# Reading an antibody interface with a c-type cytochrome

The starting design was an antibody Fv modelled against a c-type cytochrome from Leptothrix ochracea, possibly a single domain of that protein. Every structure and every effect on binding described here was computed, not measured.

Target sequence: MISRSIPAMLWMAIWLTACAPSAPTGADANDKVQVQLGKTIYAQRCASCHGAALEGQPEWQSRKADGKLPAPPHDGSGHTWHHDDKTLFEITQNGLEKYAGPNYATDMPRFAGVLSPAETWAVLAYIKSTWPTDVAQHQRSLNR

Starting design: VH: QITLKESGPTLVKPTQTLTLTCTVSGFSLLLSYIHWIRQPPGKALEWLGVIYPDGYTDYNAAFMSRLTITKDNSKNQVVLTMNNMDPVDTATYYCARQFEGPLEIDYWGQGTLVTVSS VL: DIQMTQSPSSLSASVGDRVTITCKASQDISHKLAWYQQKPGKAPKLLIYDASKRYTGVPDRFSGSGYGTDFTFTISSLQPEDIATYFCQQYRNYPYTFGQGTKLEIK

Folding the sequences together gives this model.
């Protein structure tokens, strides 16, 4: 009695385990890809208030009639470089209330849900890439 | 709500060192300047100095030889140290907040009396 | 240092009167001048900043004007609760400096 056994065809699925790129954990002003993405987002989301040349609004240190501040410069003439990367990231995502106090009135929007963390790091990388060497060195010293 | 509170009141003998701690709540020292200002009894307010968000300091030249302002951002504390106290330094001492951006001071502590006497 | 000279040093007025206090800077401070109200035993309260802008919650009877070196603070209709010392402060340059104050009393 001869049993007809058909050999089972072993389908070997080759699983390519691709390492997913890790999400950016910071702003790197020397990462040209990150900076280029940041420049595009800055033009789309930031420049209308902070200026295409990062120059800010006139009289940016004086409150307007409604009590709100005009948008400050993001170049070396402003105060953006007085803060570490983590603080800048948190302000961009979650706003100024934690730092300025409850019910702080501002025209600066919260970008959580509008910009991803990676896009936020990219904008900061672009801004940092525009700074003179001494300004960049000072701000880097705040990042411990 | 935003508060600043000076330690004390304090009694100090002449030549001793004054140390005052300003504890802040409802905002972050990372984006605020903290000024120290005093008012001698019946006299005008005197600006002593300021500590910046990044820790840089500016002092009134009249006091800078004996004045130090430091802070600990994680403890929400700003510390005034003033050496070689004299009876003329008797005053109410205030810490006050300036948010980064505008130039005006917007919130003051309640003040603390410092008395310098033998 | 920028010296702030305030006039008068004291003033007595009736409820409903218009009160005017002046402040002179020893050099140009543009509009970087604040006016404060200080009641006995209390911290100063900001009334006017940038010479002419009312701080939040400050009644309309308080106003300021001036630019450069000469500044004026006005209470348009004096109220009983306005008894205080009033002083100017410049914030153009460090050290920040204060006027010596005007003690306002009600007749």
């Amino acid at each position: 009695m001869i049993s007809r056994s058909i050999p089972a065809m072993l389908w070997m699925a080759i699983w390519l385990t691709a390492c997913a790129p890790s999400a950016p954990t910071g702003a790197d002003a020397n990462d040209k890809v990150q900076v280029q993405l940041g420049k595009t987002i800055y033009a789309q989301r930031c420049a209308s208030c902070h200026g295409a040349a990062l120059e800010g609004q006139p009289e940016w240190q004086s409150r307007k009639a409604d009590g709100k501040l005009p948008a400050p410069p993001h170049d070396g003439s402003g105060h953006t470089w007085h803060h570490d990367d983590k603080t800048l990231f948190e302000i961009t995502q979650n706003g100024l209330e934690k730092y300025a106090g409850p019910n702080y009135a501002t025209d600066m929007p919260r970008f959580a849900g509008v910009l991803s963390p990676a896009e936020t790091w990219a904008v900061l990388a672009y801004i940092k890439s525009t700074w003179p060497t001494d300004v960049a060195q000072h701000q880097r010293s705040l990042n411990r | 709500q935003i508060t600043l509170k000076e330690s004390g009141p304090t009694l100090v003998k002449p030549t001793q060192t004054l140390t005052l701690t300003c504890t802040v709540s409802g905002f972050s020292l990372l984006l605020s300047y903290i000024h120290w200002i005093r008012q001698p009894p019946g006299k005008a307010l005197e600006w002593l100095g300021v500590i910046y968000p990044d820790g840089y300091t500016d002092y009134n030249a009249a006091f800078m030889s004996r004045l130090t302002i430091t802070k600990d951002n994680s403890k929400n504390q700003v510390v005034l140290t003033m050496n070689n106290m004299d009876p003329v330094d008797t005053a109410t001492y205030y810490c006050a907040r300036q948010f980064e951006g505008p130039l005006e001071i917007d919130y003051w502590g309640q003040g603390t009396l410092v008395t310098v006497s033998s | 240092d920028i010296q702030m000279t305030q006039s008068p040093s004291s003033l007595s007025a009736s409820v409903g009167d218009r009160v005017t206090i002046t402040c002179k800077a020893s050099q140009d401070i543009s509009h970087k001048l604040a006016w404060y109200q200080q009641k006995p035993g209390k911290a100063p309260k900001l009334l006017i900043y940038d010479a002419s802008k009312r701080y939040t919650g400050v009644p309309d009877r308080f106003s300021g004007s001036g630019y450069g070196t000469d500044f004026t603070f006005t209470i348009s209709s004096l109220q009983p609760e306005d008894i205080a010392t009033y002083f100017c402060q410049q914030y153009r340059n460090y050290p920040y400096t204060f006027g010596q104050g005007t003690k306002l009393e009600i007749k």

Binder residues are marked HC (heavy chain) or LC (light chain), and numbering runs sequentially along each chain rather than following an antibody scheme.

In the starting model, HC Ser28, Leu30 and Leu31 of CDR-H1 gathered around target Tyr99, while HC Asp54 of CDR-H2 reached target His138 and Leu142. In CDR-H3, HC Phe99 lay against target Ala100 and Tyr104, HC Glu100 hydrogen-bonded to target His79 and His83, and HC Glu104 and Asp106 formed salt bridges with target Arg63. The light chain met the target loop carrying Ser62 and Arg63. This Fv served as the first reference, meaning the best design so far, from which each new design was made.

## 1. HC p.Leu31Gly and HC p.Pro102Leu

Combining HC p.Leu31Gly in CDR-H1 with HC p.Pro102Leu in CDR-H3 ranked worse than the reference. HC Leu31 had nestled against target His83, Ile91 and Tyr99, a patch that glycine only grazed. HC Leu102 kept proline's contacts with target Arg63 and Leu69, although hydrogen bonds to target Gln61 and Ser62 disappeared elsewhere. Lost hydrophobic packing was a plausible cause, but neither substitution was tested alone.

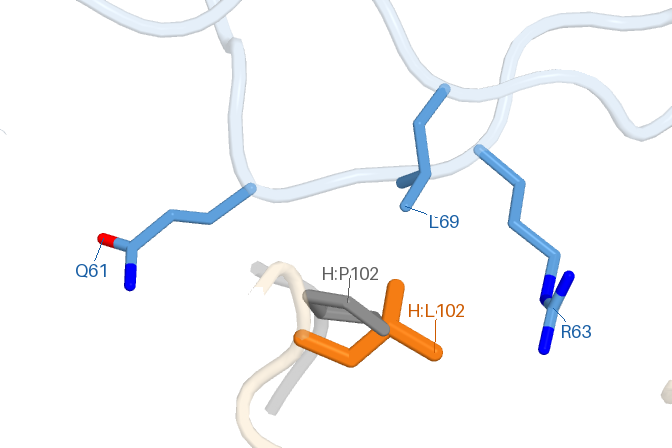
HC p.Pro102Leu beside target Gln61, Arg63 and Leu69, with the old side chain gray, the new one orange and target residues blue. These views use one predicted model apiece and draw its polar contacts as dashes; the text follows the consensus of the predictions, so the two can differ.

## 2. HC p.Gly101Thr and LC p.Lys32Met

Together, HC p.Gly101Thr in CDR-H3 and LC p.Lys32Met in CDR-L1 were predicted to be harmful. Threonine retained the backbone hydrogen bond to target Gln61, added packing against target Trp60, Leu69 and His79, and hydrogen-bonded to that histidine. Methionine, lacking lysine's donor group, lost the bond to target Ser62. That loss, or strain in CDR-H3, may have outweighed the new contacts.

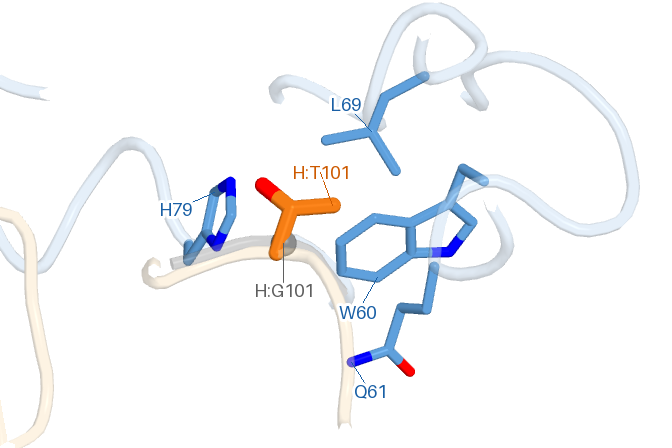
HC p.Gly101Thr with target Trp60, Gln61, Leu69 and His79.

## 3. HC p.Pro102Gly

HC p.Pro102Gly ranked better and became the reference. Proline had rested on target Arg63 and Leu69, whereas glycine merely brushed target Gln61 and Leu69. HC Gly101 also lost its backbone bond to target Gln61, while HC Asp54 gained packing against target His82. These contacts did not readily explain the gain; glycine's backbone freedom may have let the loop settle more comfortably.

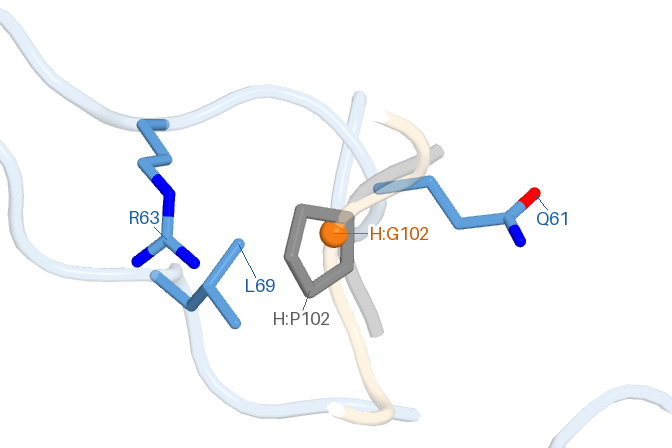
HC p.Pro102Gly with target Gln61, Arg63 and Leu69.

## 4. HC p.Gly55Ser and HC p.Tyr56Arg

The CDR-H2 pair HC p.Gly55Ser and HC p.Tyr56Arg was predicted to be advantageous, and both were carried forward. Neither original residue had engaged the target consistently, nor did the serine. Arginine, long and rich in hydrogen-bond donors, bonded to target His82 and lay against target His138. That made it the likelier contributor, though serine could have influenced the loop's shape.

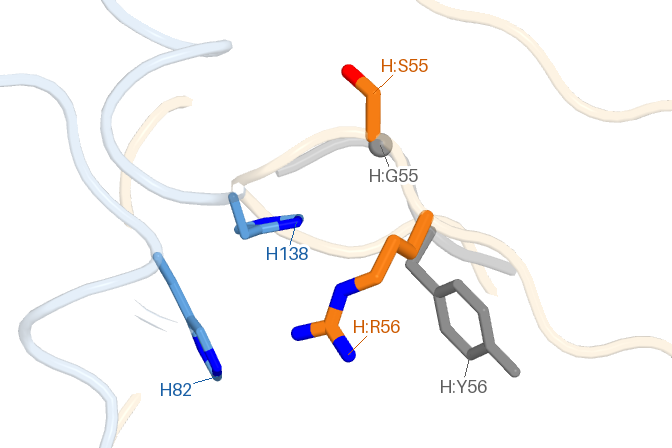
HC p.Tyr56Arg and HC p.Gly55Ser with target His82 and His138.

## 5. HC p.Glu100Ser

By the score, HC p.Glu100Ser was inferior to the reference. Glutamate had packed against and hydrogen-bonded to both target His79 and His83. Serine kept only the bond to target His79, and HC Arg56 slipped off target His138. The shorter side chain apparently could not span the histidines.

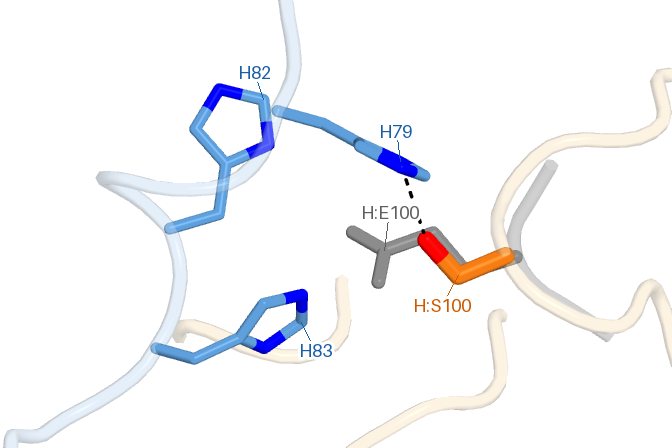
HC p.Glu100Ser with target His79, His82 and His83.

## 6. HC p.Arg97Asn and LC p.Lys32Gln

A design carrying HC p.Arg97Asn, at the base of CDR-H3, and LC p.Lys32Gln ranked worse. Arginine's hydrogen bond to the backbone of target Ala100 vanished, as did lysine's to target Ser62, suggesting that the shorter amides lacked reach. LC Asp50 and Lys53 picked up target Ser62, but HC Ile2 and Leu31 lost packing. The cost could not be assigned to either substitution.

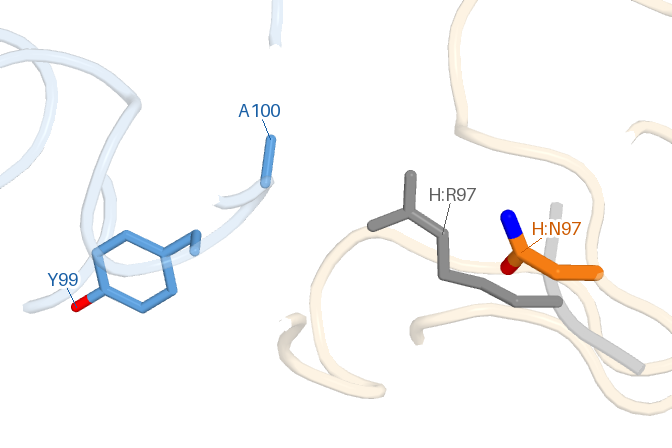
HC p.Arg97Asn with target Tyr99 and Ala100.

## 7. HC p.Leu103Gln

HC p.Leu103Gln in CDR-H3 was predicted to be harmless, ranking about level with the reference, which was retained. Leucine had leaned on target Gln61, and glutamine scarcely met it. That packing therefore seemed to contribute little.

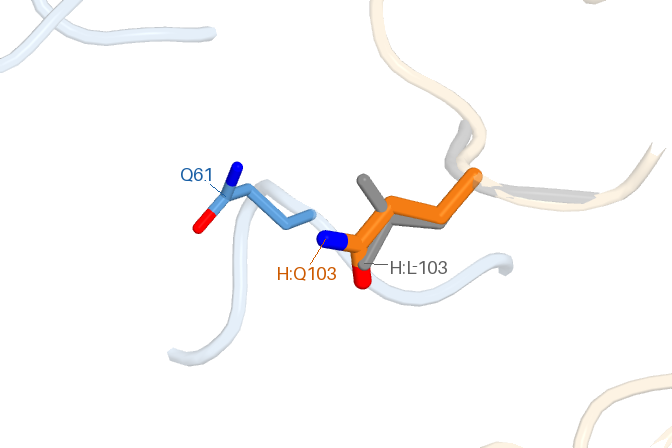
HC p.Leu103Gln with target Gln61.

## 8. HC p.Arg56Gln and HC p.Phe99Arg

Pairing HC p.Arg56Gln with HC p.Phe99Arg was predicted to be severely damaging. The complex could not be modelled reliably, so the new contacts were unknown. In the reference, HC Arg56 had engaged target His82 and His138, and HC Phe99 had sat among target Tyr99, Ala100 and Tyr104. A charge would probably suit that aromatic patch poorly, although the CDR-H2 substitution may also have mattered.

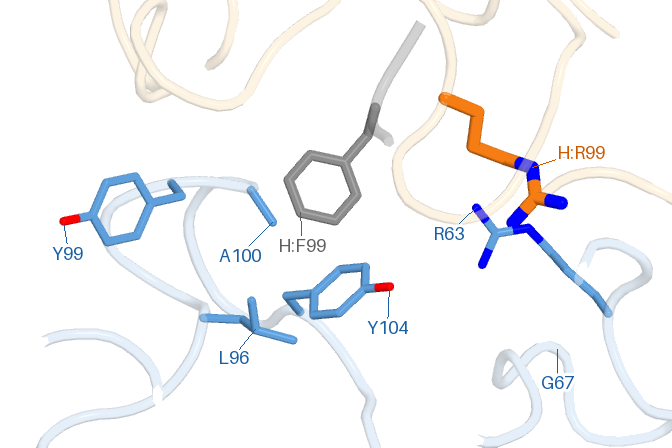
HC p.Phe99Arg laid onto the reference pose, with target Arg63, Gly67, Leu96, Tyr99, Ala100 and Tyr104.

## 9. HC p.Glu100Asp and HC p.Gly101Leu

With HC p.Glu100Asp and HC p.Gly101Leu, the design ranked far worse. Aspartate held target His79 but lost target His83, as serine had, so charge alone seemed insufficient for that bridge. Leucine, like the glycine it replaced, made only glancing contact. HC Phe99 left target Tyr99 and HC Leu103 moved from target Gln61 to Leu69, suggesting that the pair disturbed the loop.

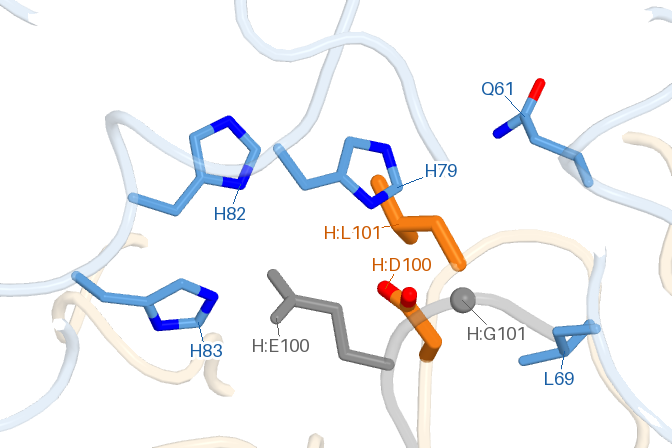
HC p.Glu100Asp and HC p.Gly101Leu with target Gln61, Leu69, His79, His82 and His83.

## 10. LC p.Lys32Arg and LC p.Tyr55Glu

LC p.Lys32Arg with LC p.Tyr55Glu in CDR-L2 was superior by the score and became the reference. Arginine preserved the hydrogen bond to target Ser62 that methionine and glutamine had lost. Glutamate formed a salt bridge with target Arg63, where tyrosine had made no lasting contact. Elsewhere, HC Arg56 gave up its packing against target His138. The new charge pair offered a reasonable explanation, although it was not isolated.

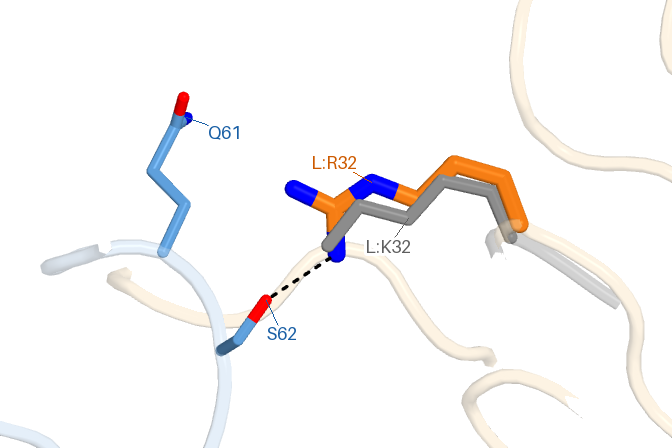
LC p.Lys32Arg with target Gln61 and Ser62.

## 11. HC p.Leu30Val

HC p.Leu30Val was predicted to be tolerated, ranking about the same, and was not kept. Valine still touched target Tyr99 and added target Thr87, perhaps offsetting the lost backbone bond to target His83 and the lost contact between HC Ile2 and target Gly101.

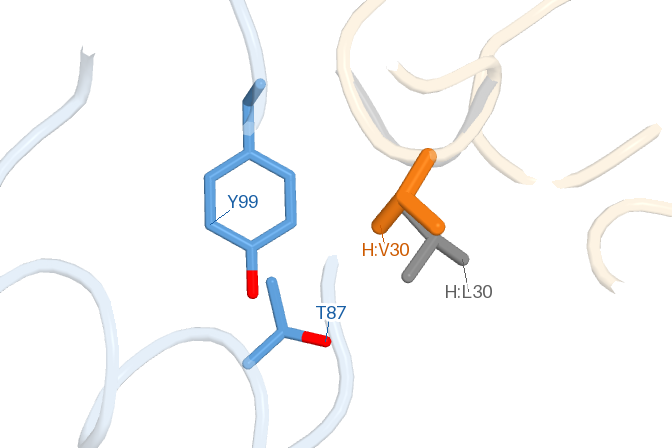
HC p.Leu30Val with target Thr87 and Tyr99.

## 12. HC p.Leu30Phe and LC p.Asp50Tyr

The combination of HC p.Leu30Phe and LC p.Asp50Tyr ranked far worse. Phenylalanine reproduced leucine's contacts with target His83 and Tyr99. In CDR-L2, aspartate had only skimmed target Ser62 and Arg63; tyrosine pressed against that serine, and LC His31 and Arg32 lost their hydrogen bonds to it. The bulky ring may have displaced these polar partners.

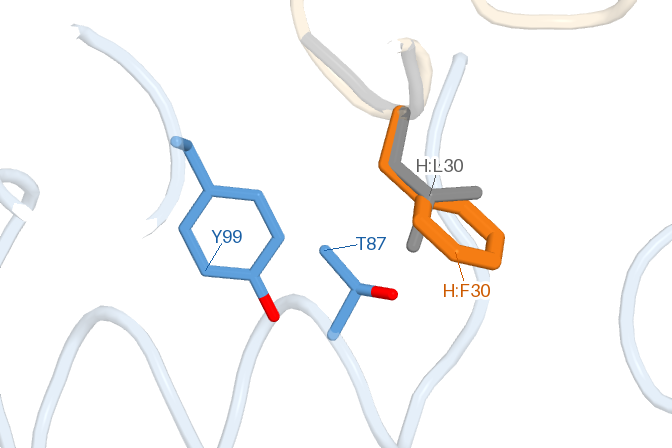
HC p.Leu30Phe with target Thr87 and Tyr99.

## 13. LC p.Asp50Tyr

Alone, LC p.Asp50Tyr was predicted to be harmful. Tyrosine again lay against target Ser62 at the expense of the bonds from LC His31 and Arg32. The larger drop in design 12 suggested that HC Phe30 had added a penalty there, one its contacts did not explain.

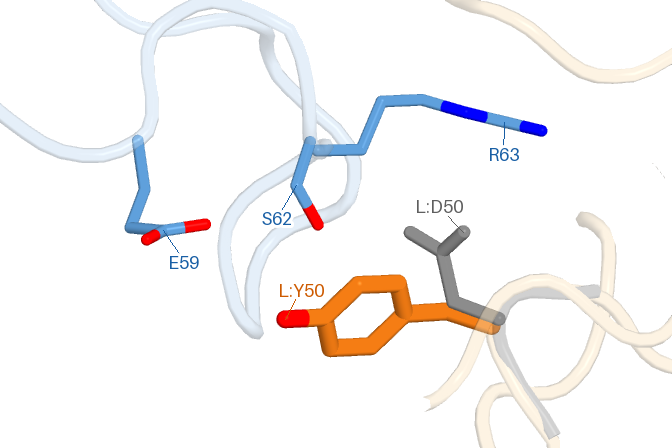
LC p.Asp50Tyr with target Glu59, Ser62 and Arg63.

## 14. LC p.Tyr49Asp

The framework substitution LC p.Tyr49Asp was predicted to be neutral, leaving the reference unchanged. A salt bridge replaced tyrosine's packing against target Arg63, and LC Lys53 and Arg54 gained backbone hydrogen bonds to that residue. However, HC Glu104 lost its own salt bridge there, so one acidic partner seemed simply to replace another.

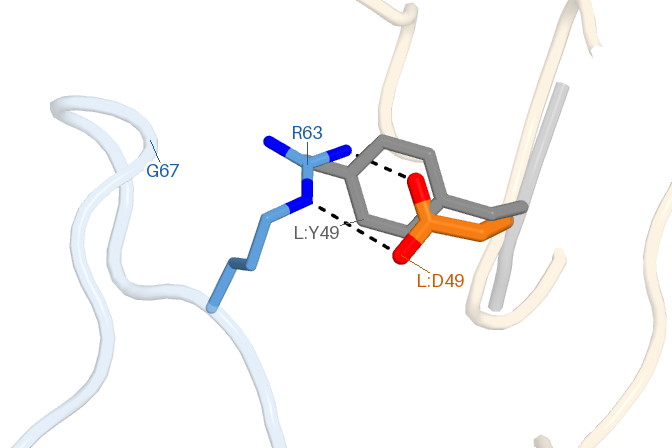
LC p.Tyr49Asp with target Arg63 and Gly67.

## The final design and what the target favored

Design 10 was the best overall and ranked far better than the start. It carried HC p.Gly55Ser, HC p.Tyr56Arg, HC p.Pro102Gly, LC p.Lys32Arg and LC p.Tyr55Glu, and its interface was predicted with confidence.

Final design: VH: QITLKESGPTLVKPTQTLTLTCTVSGFSLLLSYIHWIRQPPGKALEWLGVIYPDSRTDYNAAFMSRLTITKDNSKNQVVLTMNNMDPVDTATYYCARQFEGGLEIDYWGQGTLVTVSS VL: DIQMTQSPSSLSASVGDRVTITCKASQDISHRLAWYQQKPGKAPKLLIYDASKRETGVPDRFSGSGYGTDFTFTISSLQPEDIATYFCQQYRNYPYTFGQGTKLEIK

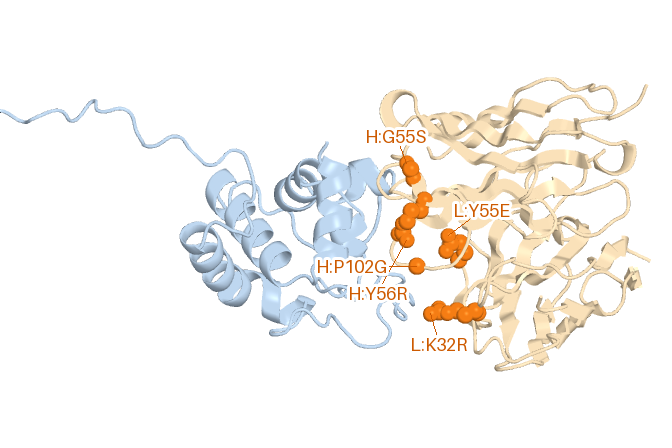
The whole final complex, with the target pale blue, the binder pale orange and side chains that differ from the start as orange spheres.

Around target Tyr99, the predictions favored hydrophobic side chains: leucine or valine at HC position 30, HC Leu31 and aromatic HC Phe99, with HC Arg97 reaching the adjacent target backbone. The target histidines suited polar partners, notably HC Glu100 spanning target His79 and His83, alongside HC Asp54 and Arg56. Glycine was favored at HC positions 101 and 102. Target Ser62 suited a long, basic donor at LC position 32, and target Arg63 suited the acids HC Glu104 and LC Glu55. HC position 103 and LC position 49 each accepted a polar replacement.

The predictions argued most directly against trimming HC Glu100 to serine or placing tyrosine at LC position 50. On the weaker evidence of paired substitutions, they also disfavored stripping HC Leu31, shortening HC Arg97, charging HC position 99 and adding bulk at HC positions 30 or 101.